The target is the addiction module antidote protein of the HigA family from Pseudomonadota.

Target sequence: MSGSRTTTEDDGLLDNVHPGAILREDFLIGSDVPLEEVATGAGIARERLEALLACSAPVDANTDLRLARYFGISEGFFLGLQIDFDLEEERRAHGDELARIARRAA

Starting antibody Fv, with the heavy chain (HC) and light chain (LC) each numbered sequentially: VH: QVQLQESGPGLVKPSQTLSLTCSFSGFSISTKGVRAGWIRQPSGKGLEWLAYINDDDIEYYNPSLKSRLTISKDTSKNQVSLKITSVTAADTAVYFCARDYDFVTDYWGQGTLVTVSS VL: DIQMTQSTSSLSASVGDRVTITCRASQRGQFLLAWYQQKPGKAVKLLIYYVSKLQSGVPSRFSGSGSGTDYTLTISSLQQEDFATYFCQQSSLNTSTFGQGTKLEIK

Structure prediction before any mutation:
């Protein structure tokens, strides 16, 4: 996942990109589809959809499959975004420790 | 081997309807996640997206041109067509057909020039 | 709709140079952003998608980055075959918008 960092600034990193932000900014705001219609159409509880859009809940496989069917995109699209988010969170939290792990000799 | 081949009229008179067809091979335009459509480029200028149609026949149009555009799909021939009504000289351009997959335009035709001239 | 601006229309460089081409979005957070290479007489070629992912078959000297409203395509060591016009594109479910293009020329 080369280039997935969110900033080049010396004084800090920009916020990590949560899949909920992508759903909100690239799927919902531009589509003008009411949130209740998305929830009903995708078969996702309104409360869960709201938590995802607020970036307070992760995308799981069930949600990925439902969004893929509803929006006509590939299975795994949103789950892949979640993987990228989780990996970047770990790099930020444990980067020094991870950097000390030596590659196993072949 | 993926191929996209445009077919168009070459020359169209002002006020007429421009019709284009794209033939696809090497994949099906009914594949889930695929959108097929059209992008144009006036001479010496940038690219302008026109329209896509997806595997479920949902049509997406550039809002600034939507009133003049109609995209359609013939699944049995693996073809997508575009019509632009009431053409003017501003519609003179190279027209590319294109494949979009999960918001990535990964294959383009080589383009066909359409000139609008009286 | 989102506007994409490539304020530099033309850029001169020599083989071996590091070259950066910039695209600015009218709104923040354009994840569905791609870069394309166009040469006369050839099909348009996808280079980078989702801001920074390298398309299969594209040389590793090409890279993409960005945050907020600013997105860049970088060529780390320019080769003879890289002289071309480069476009950025943002996409959403309902629209797609291209930048105006930046022509990379031999100095």
């Amino acid at each position: 996942m080369s280039g997935s960092r969110t900033t080049t600034e010396d004084d800090g990193l920009l916020d990590n990109v949560h899949p909920g932000a992508i759903l909100r900014e690239d799927f919902l705001i531009g589509s003008d589809v009411p949130l209740e219609e998305v929830a009903t159409g995708a078969g996702i509880a309104r409360e869960r959809l709201e938590a995802l859009l607020a970036c307070s809940a992760p995308v799981d496989a069930n949600t990925d499959l439902r969004l893929a069917r509803y929006f006509g995109i590939s299975e795994g699209f949103f789950l892949g975004l979640q993987i990228d988010f989780d990996l970047e969170e770990e790099r930020r939290a444990h980067g020094d420790e991870l950097a000390r792990i030596a590659r196993r000799a072949a | 081997q993926v191929q996209l081949q445009e077919s168009g009229p070459g020359l169209v008179k002002p006020s007429q309807t421009l019709s284009l067809t794209c033939s696809f091979s090497g994949f099906s335009i009914s594949t889930k996640g695929v959108r097929a459509g059209w992008i144009r480029q006036p001479s010496g200028k940038g690219l302008e997206w026109l329209a896509y149609i997806n595997d479920d026949d949902i049509e997406y149009y550039n809002p600034s041109l939507k009133s003049r555009l109609t995209i359609s799909k013939d699944t049995s021939k693996n073809q997508v067509s575009l019509k632009i009504t009431s053409v003017t000289a501003a519609d003179t351009a190279v027209y590319f057909c294109a494949r979009d997959y999960d918001f990535v335009t990964d294959y383009w035709g080589q383009g066909t020039l359409v000139t609008v001239s009286s | 709709d989102i506007q994409m601006t490539q304020s530099t229309s033309s850029l001169s460089a020599s083989v071996g140079d590091r070259v950066t081409i910039t695209c600015r979005a009218s709104q923040r957070g354009q994840f569905l952003l791609a870069w394309y290479q166009q040469k006369p007489g050839k099909a348009v070629k996808l280079l980078i998608y989702y801001v920074s992912k390298l398309q299969s078959g594209v040389p590793s000297r090409f890279s993409g980055s960005g945050s907020g409203t600013d997105y860049t395509l970088t060529i780390s060591s320019l080769q003879q075959e890289d002289f071309a016009t480069y476009f950025c594109q943002q996409s959403s479910l309902n629209t797609s918008t291209f930048g105006q293009g930046t022509k990379l020329e031999i100095k």

None of these binders has been made or assayed, and all structures and binding effects are predictions.

LC F31I replaces a CDR-L1 phenylalanine that rests against target I22 and L81. The variant ranks worse than the starting design, which remains the template, the best design so far and the base for each new variant. The isoleucine keeps target I22 and picks up V17 but loses L81, suggesting that the longer aromatic side chain spans this hydrophobic patch better.

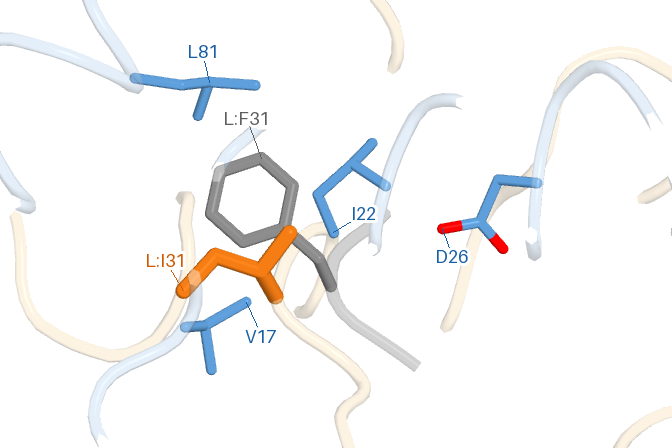
LC F31I with target V17, I22, D26 and L81; close-ups show the old side chain in gray, the new one in orange and target residues in blue. Only one of the repeated predictions is pictured each time, with dashes for its possible hydrogen bonds; the description keeps to bonds found in a majority of the models.

HC D102F + LC L32M changes a CDR-H3 aspartate that hydrogen-bonds to the backbone and side chain of target S74, and a CDR-L1 leucine that lies against target D26. Computed binding goes down sharply. The model cannot place the variant reliably, so its contacts are unknown. Phenylalanine cannot supply the aspartate's hydrogen bonds, a plausible cause, though the methionine may also contribute.

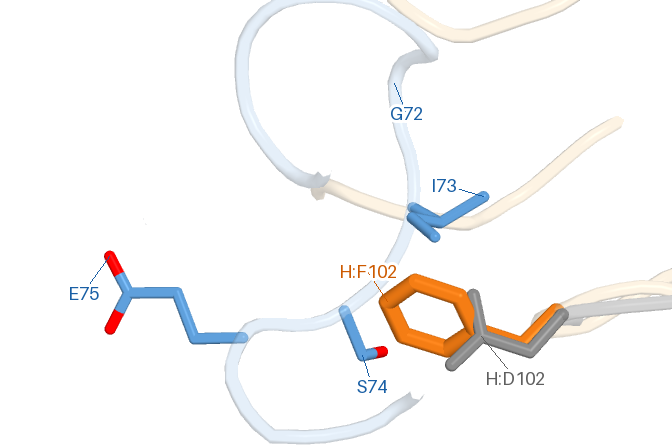
HC D102F, overlaid on the template's pose, with target G72, I73, S74 and E75.

LC L32Y + LC L93S alters the leucine beside target D26 and a CDR-L3 leucine that contacts target F27 and F71 while forming a backbone-to-backbone hydrogen bond with D26. The pair ranks far worse than the template, and no dependable binding geometry emerges. Added bulk at LC 32 or lost hydrophobic surface at LC 93 could each be responsible.

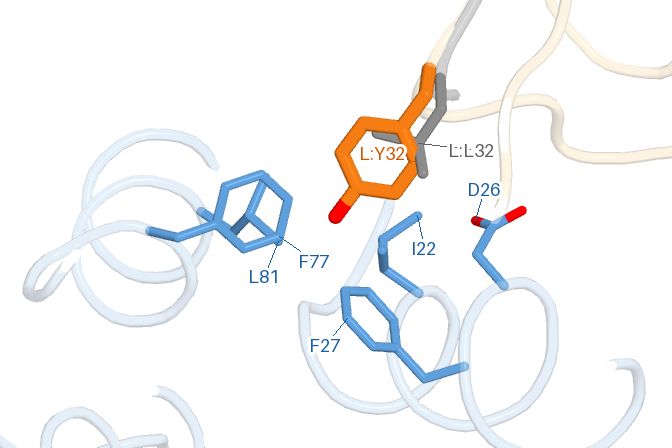
LC L32Y, overlaid on the template's pose, with target I22, D26, F27, F77 and L81.

HC D102S + LC S52W replaces the aspartate bonded to target S74 and a CDR-L2 serine with no consistent target contact. Computed binding is essentially unchanged, and neither mutation is kept. HC S102 still hydrogen-bonds to the side chain of target S74 but not to its backbone, and LC W52 meets target G3. Elsewhere, HC Y101 settles against target S74 and LC R28 forms a salt bridge with target E25. These gains may offset the lost bond.

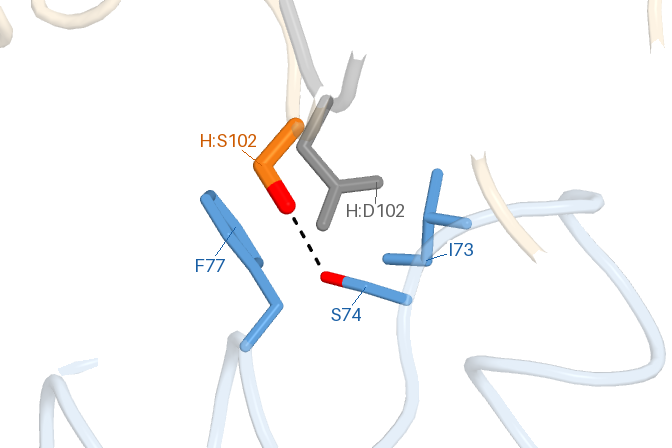
HC D102S with target I73, S74 and F77.

HC D102T + LC F31I changes the same aspartate at target S74 together with the phenylalanine on target I22 and L81. This combination underperforms badly in silico and yields no trustworthy placement. LC F31I alone costs less, so the threonine probably adds a penalty of its own.

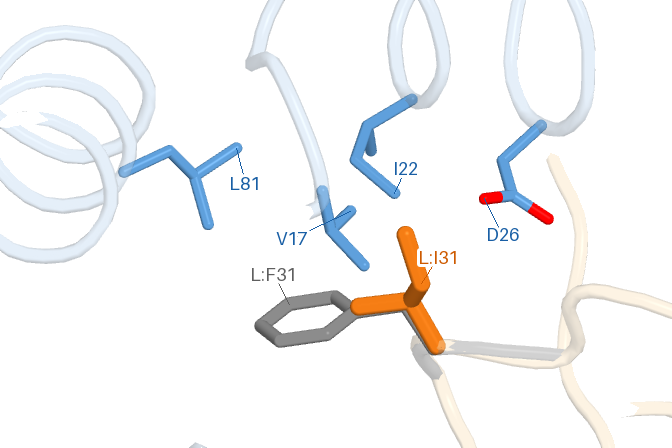
LC F31I, overlaid on the template's pose, with target V17, I22, D26 and L81.

LC L93R puts arginine in place of the leucine that sits against target F27 and F71 and shares a backbone hydrogen bond with target D26. It is predicted to impair binding severely. The modelled complex is too uncertain to give contacts, but a long, charged side chain is likely a poor substitute for leucine on this nonpolar surface.

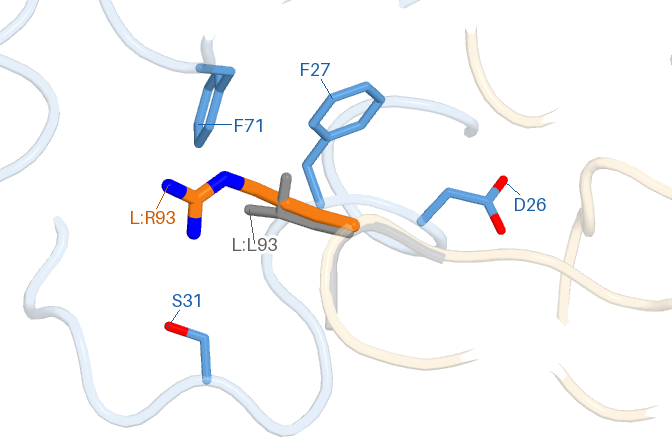
LC L93R with target D26, F27, S31 and F71.

LC L32G removes the side chain that lies against target D26. The variant ranks level with the template and is not carried forward. Glycine only grazes target D26, while LC F31 gains contact with target F77 and HC K32 with target G72. Either the leucine side chain contributes little, or the new contacts make up for it.

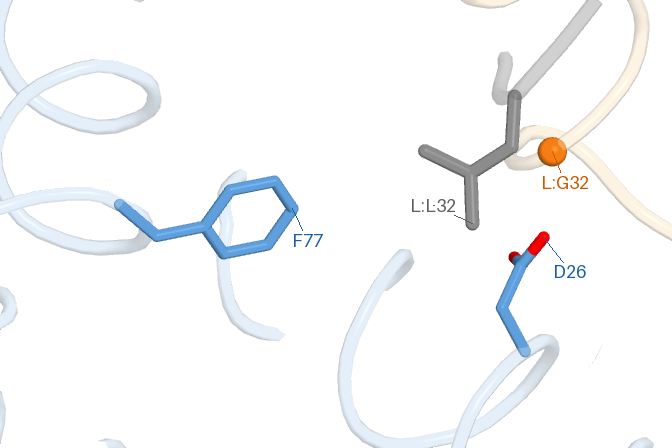
LC L32G with target D26 and F77.

LC L32N exchanges that same leucine at target D26 for a polar residue of similar size. The mutation is expected to hurt a great deal, and the model settles on no clear arrangement. Since glycine is tolerated, losing the leucine is unlikely to be the whole explanation. The amide may instead be partly buried without suitable hydrogen-bond partners.

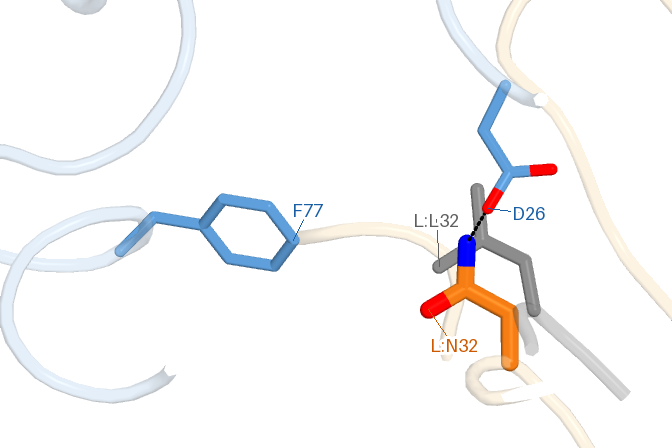
LC L32N with target D26 and F77.

HC D102T, now alone, replaces the aspartate that hydrogen-bonds to target S74. Computed binding falls steeply, with no reliable structure for the complex. This mutation could thus account for much of the drop seen when it is paired with LC F31I. Serine is tolerated here, at least alongside LC S52W, so threonine's branching near the backbone may matter more than the lost charge.

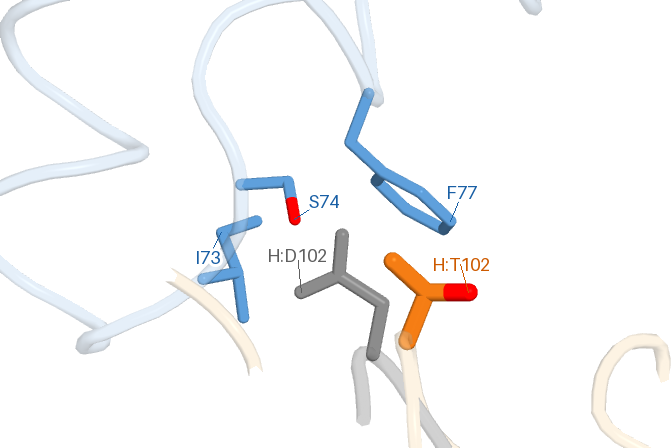
HC D102T with target I73, S74 and F77.

LC Y50E swaps out a CDR-L2 tyrosine that leans on target F77. The variant ranks far worse, and its position on the target is unresolved. Glutamate probably gives up ring-to-ring packing while bringing a charge to a hydrophobic spot on an already acidic target.

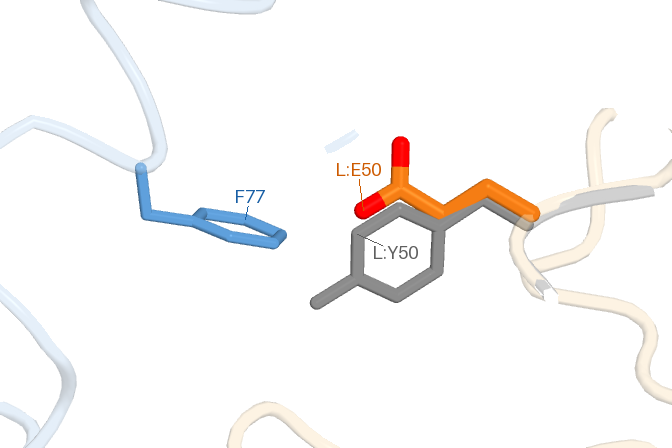
LC Y50E, overlaid on the template's pose, with target F77.

LC K53R changes a CDR-L2 lysine that has no lasting contact with the target. It is predicted to leave binding about where it is, so the template keeps lysine. The arginine does form a salt bridge with target D84, but such a pair may gain little if water already solvates both charges well.

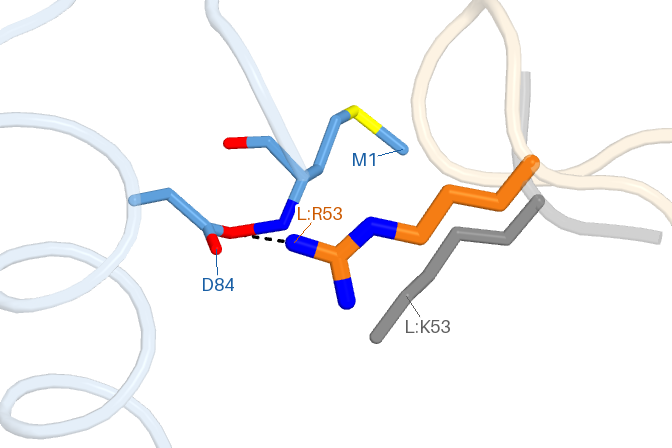
LC K53R with target M1 and D84.

HC K32L replaces a CDR-H1 lysine that likewise lacks a regular partner on the target. This variant outperforms the template in silico and takes its place. The leucine lies against target G72, and the antibody shifts on the target. Glycine leaves the loop backbone accessible, and a nonpolar side chain may cover it at less cost than a charged one.

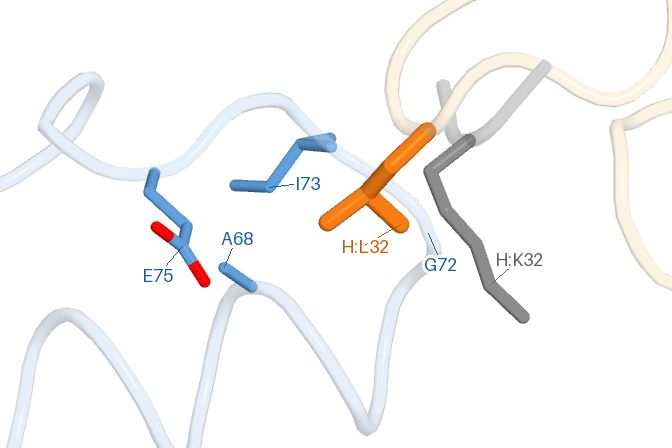
HC K32L with target A68, G72, I73 and E75.

HC D102N + LC Y50I changes two residues that both touch target F77 in the new template, where the aspartate also retains its bonds to target S74. The ranking hardly moves, and the pair is not kept. HC N102 preserves the hydrogen bonds and the F77 contact, which suggests that a negative charge is not essential there. LC I50 only brushes target I22 and L81.

The complex also rearranges. HC Y101 meets target S74, LC F31 trades target L81 for V17 and A21, HC F103 leaves target F77, and LC L93 loses its backbone bond to target D26. These gains and losses may roughly cancel.

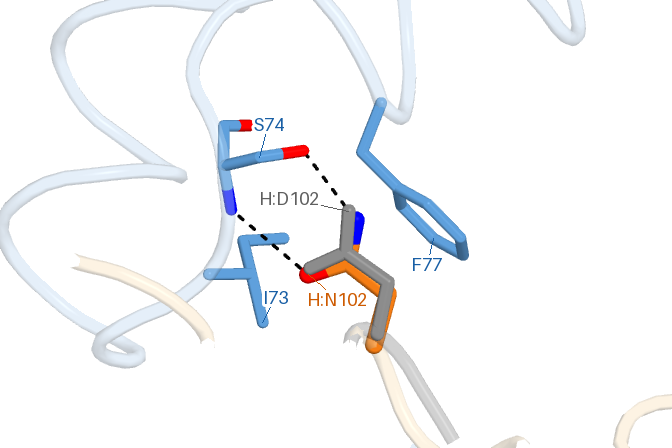
HC D102N with target I73, S74 and F77.

HC L32N + LC G29K replaces the leucine on target G72 and a CDR-L1 glycine that just skims target S4. Computed binding goes up, and this variant becomes the template. LC K29 forms a salt bridge with target D26, while HC N32 makes only glancing contact with target I73, S74 and E75.

As the antibody repositions, HC Y101 hydrogen-bonds to target S74, LC R28 pairs with target E25 and LC Q30 reaches target I22. HC F103 gives up target F77, and LC L93 its backbone bond to target D26. The new positive charge beside the acidic helix is the likelier source of the gain, although LC G29K is never added alone.

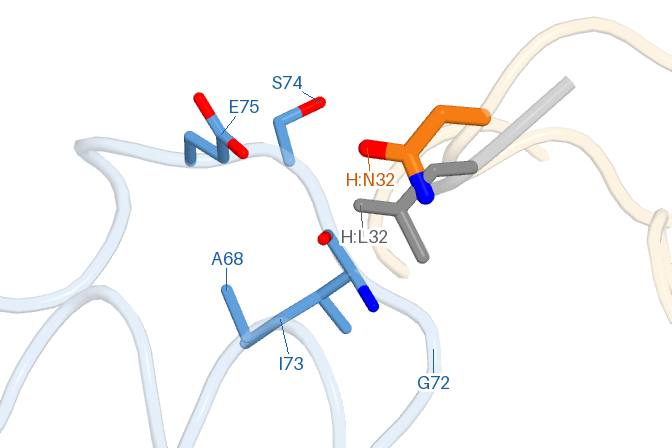
HC L32N with target A68, G72, I73, S74 and E75.

HC F103E + LC Q30R changes a CDR-H3 phenylalanine that contacts target F27 and I73, and a CDR-L1 glutamine that lies along target V17, I22 and E25 with its backbone bonded to D26. The variant ranks worse and is set aside. HC E103 retains target F27 but loses I73. LC R30 keeps the backbone bond, exchanges target I22 for A21 and adds a salt bridge to E25. Placing a carboxylate on a hydrophobic patch may outweigh that bridge, but the two effects cannot be separated.

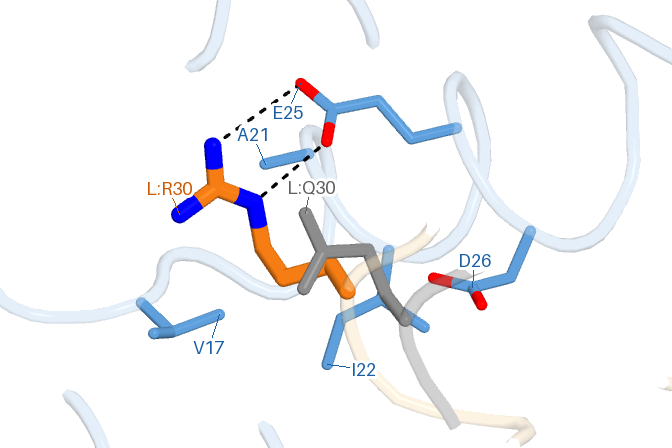
LC Q30R with target V17, A21, I22, E25 and D26.

HC N32L + HC D102E restores leucine where asparagine lightly touches target I73, S74 and E75, and lengthens the acidic residue that bonds to target S74 and contacts F77. Together they are predicted to improve binding, and both enter the template. In a shifted pose, HC L32 again covers target G72, HC E102 keeps the S74 hydrogen bonds and the F77 contact, and LC Q30 gains target A21. The leucine's packing and the glutamate's extra reach may both help, but this variant isolates neither.

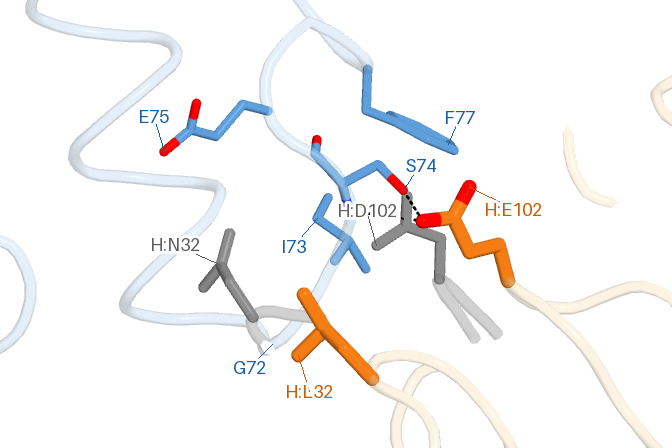
HC N32L + HC D102E with target G72, I73, S74, E75 and F77.

HC L32N by itself takes the leucine off target G72 while leaving HC E102 in place. It underperforms by a wide margin in silico, so leucine stays. The asparagine hydrogen-bonds to the backbone of target E75, but HC Y101 loses its bond to target S74, HC E102 its bond to the S74 backbone, and LC S92 its contact with target S31. Leucine appears to help hold CDR-H3 against the target loop. The earlier gain from HC L32N + LC G29K may therefore come despite the asparagine, though that variant has aspartate at HC 102.

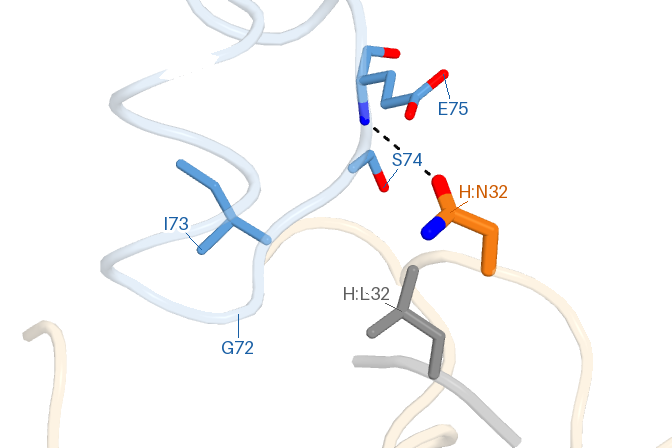
HC L32N with target G72, I73, S74 and E75.

LC K29E reverses the charge of the lysine that forms a salt bridge with target D26. Computed binding goes down, and the template keeps lysine. The glutamate ends up near the similarly charged target E25, and the antibody moves. LC F31 gains target V17 and A21, but HC L32 leaves target G72, HC E102 loses its bond to the backbone of target S74, and HC Y101 touches S74 without a hydrogen bond. Repulsion at CDR-L1 plausibly disturbs the HC contacts as well.

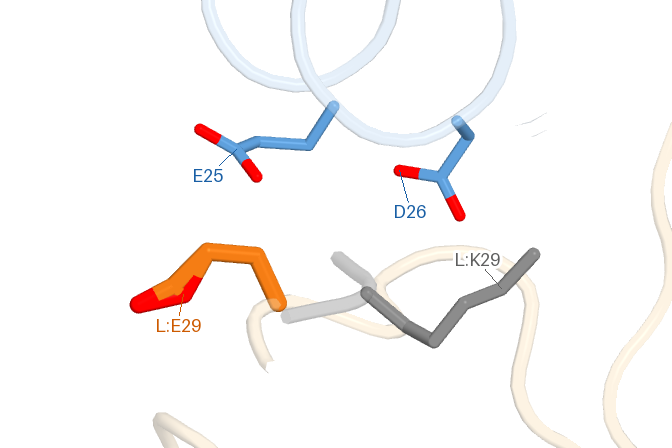
LC K29E with target E25 and D26.

The best design overall carries HC K32L + HC D102E + LC G29K. It ranks far better than the starting design, and its interface is predicted with confidence.

Its sequence: VH: QVQLQESGPGLVKPSQTLSLTCSFSGFSISTLGVRAGWIRQPSGKGLEWLAYINDDDIEYYNPSLKSRLTISKDTSKNQVSLKITSVTAADTAVYFCARDYEFVTDYWGQGTLVTVSS VL: DIQMTQSTSSLSASVGDRVTITCRASQRKQFLLAWYQQKPGKAVKLLIYYVSKLQSGVPSRFSGSGSGTDYTLTISSLQQEDFATYFCQQSSLNTSTFGQGTKLEIK

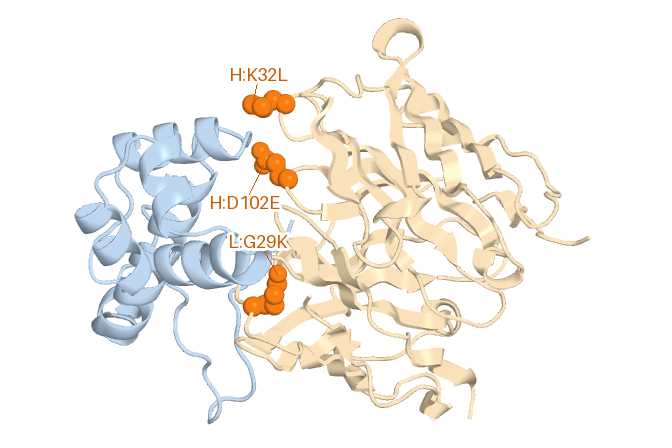
The whole final complex, with the target in pale blue, the binder in pale orange and the side chains that differ from the start as orange spheres.

Against this target, the predictions favor a binder that engages the G72–S74 loop, the acidic E25 and D26, and the neighboring hydrophobic surface together. At the loop, they favor leucine at HC 32 over target G72 and a hydrogen-bond acceptor at HC 102 facing target S74, supported by HC Y101. The best design has glutamate at HC 102, while asparagine and serine match aspartate in the combinations tried. At the acidic pair, they favor lysine at LC 29, with the backbone of LC 30–32 also bonding to target D26.

On the hydrophobic surface, they favor an aromatic ring at LC 31 for target I22, F77 and L81, leucine at LC 93 for target F27 and F71, and probably phenylalanine at HC 103 for target F27 and I73.

The predictions argue against glutamate at LC 29 or LC 50, arginine at LC 93, isoleucine at LC 31, threonine at HC 102, and asparagine at LC 32 or, alongside HC E102, at HC 32. An added salt bridge away from these patches, such as that from LC R53 to target D84, brings no clear computed benefit.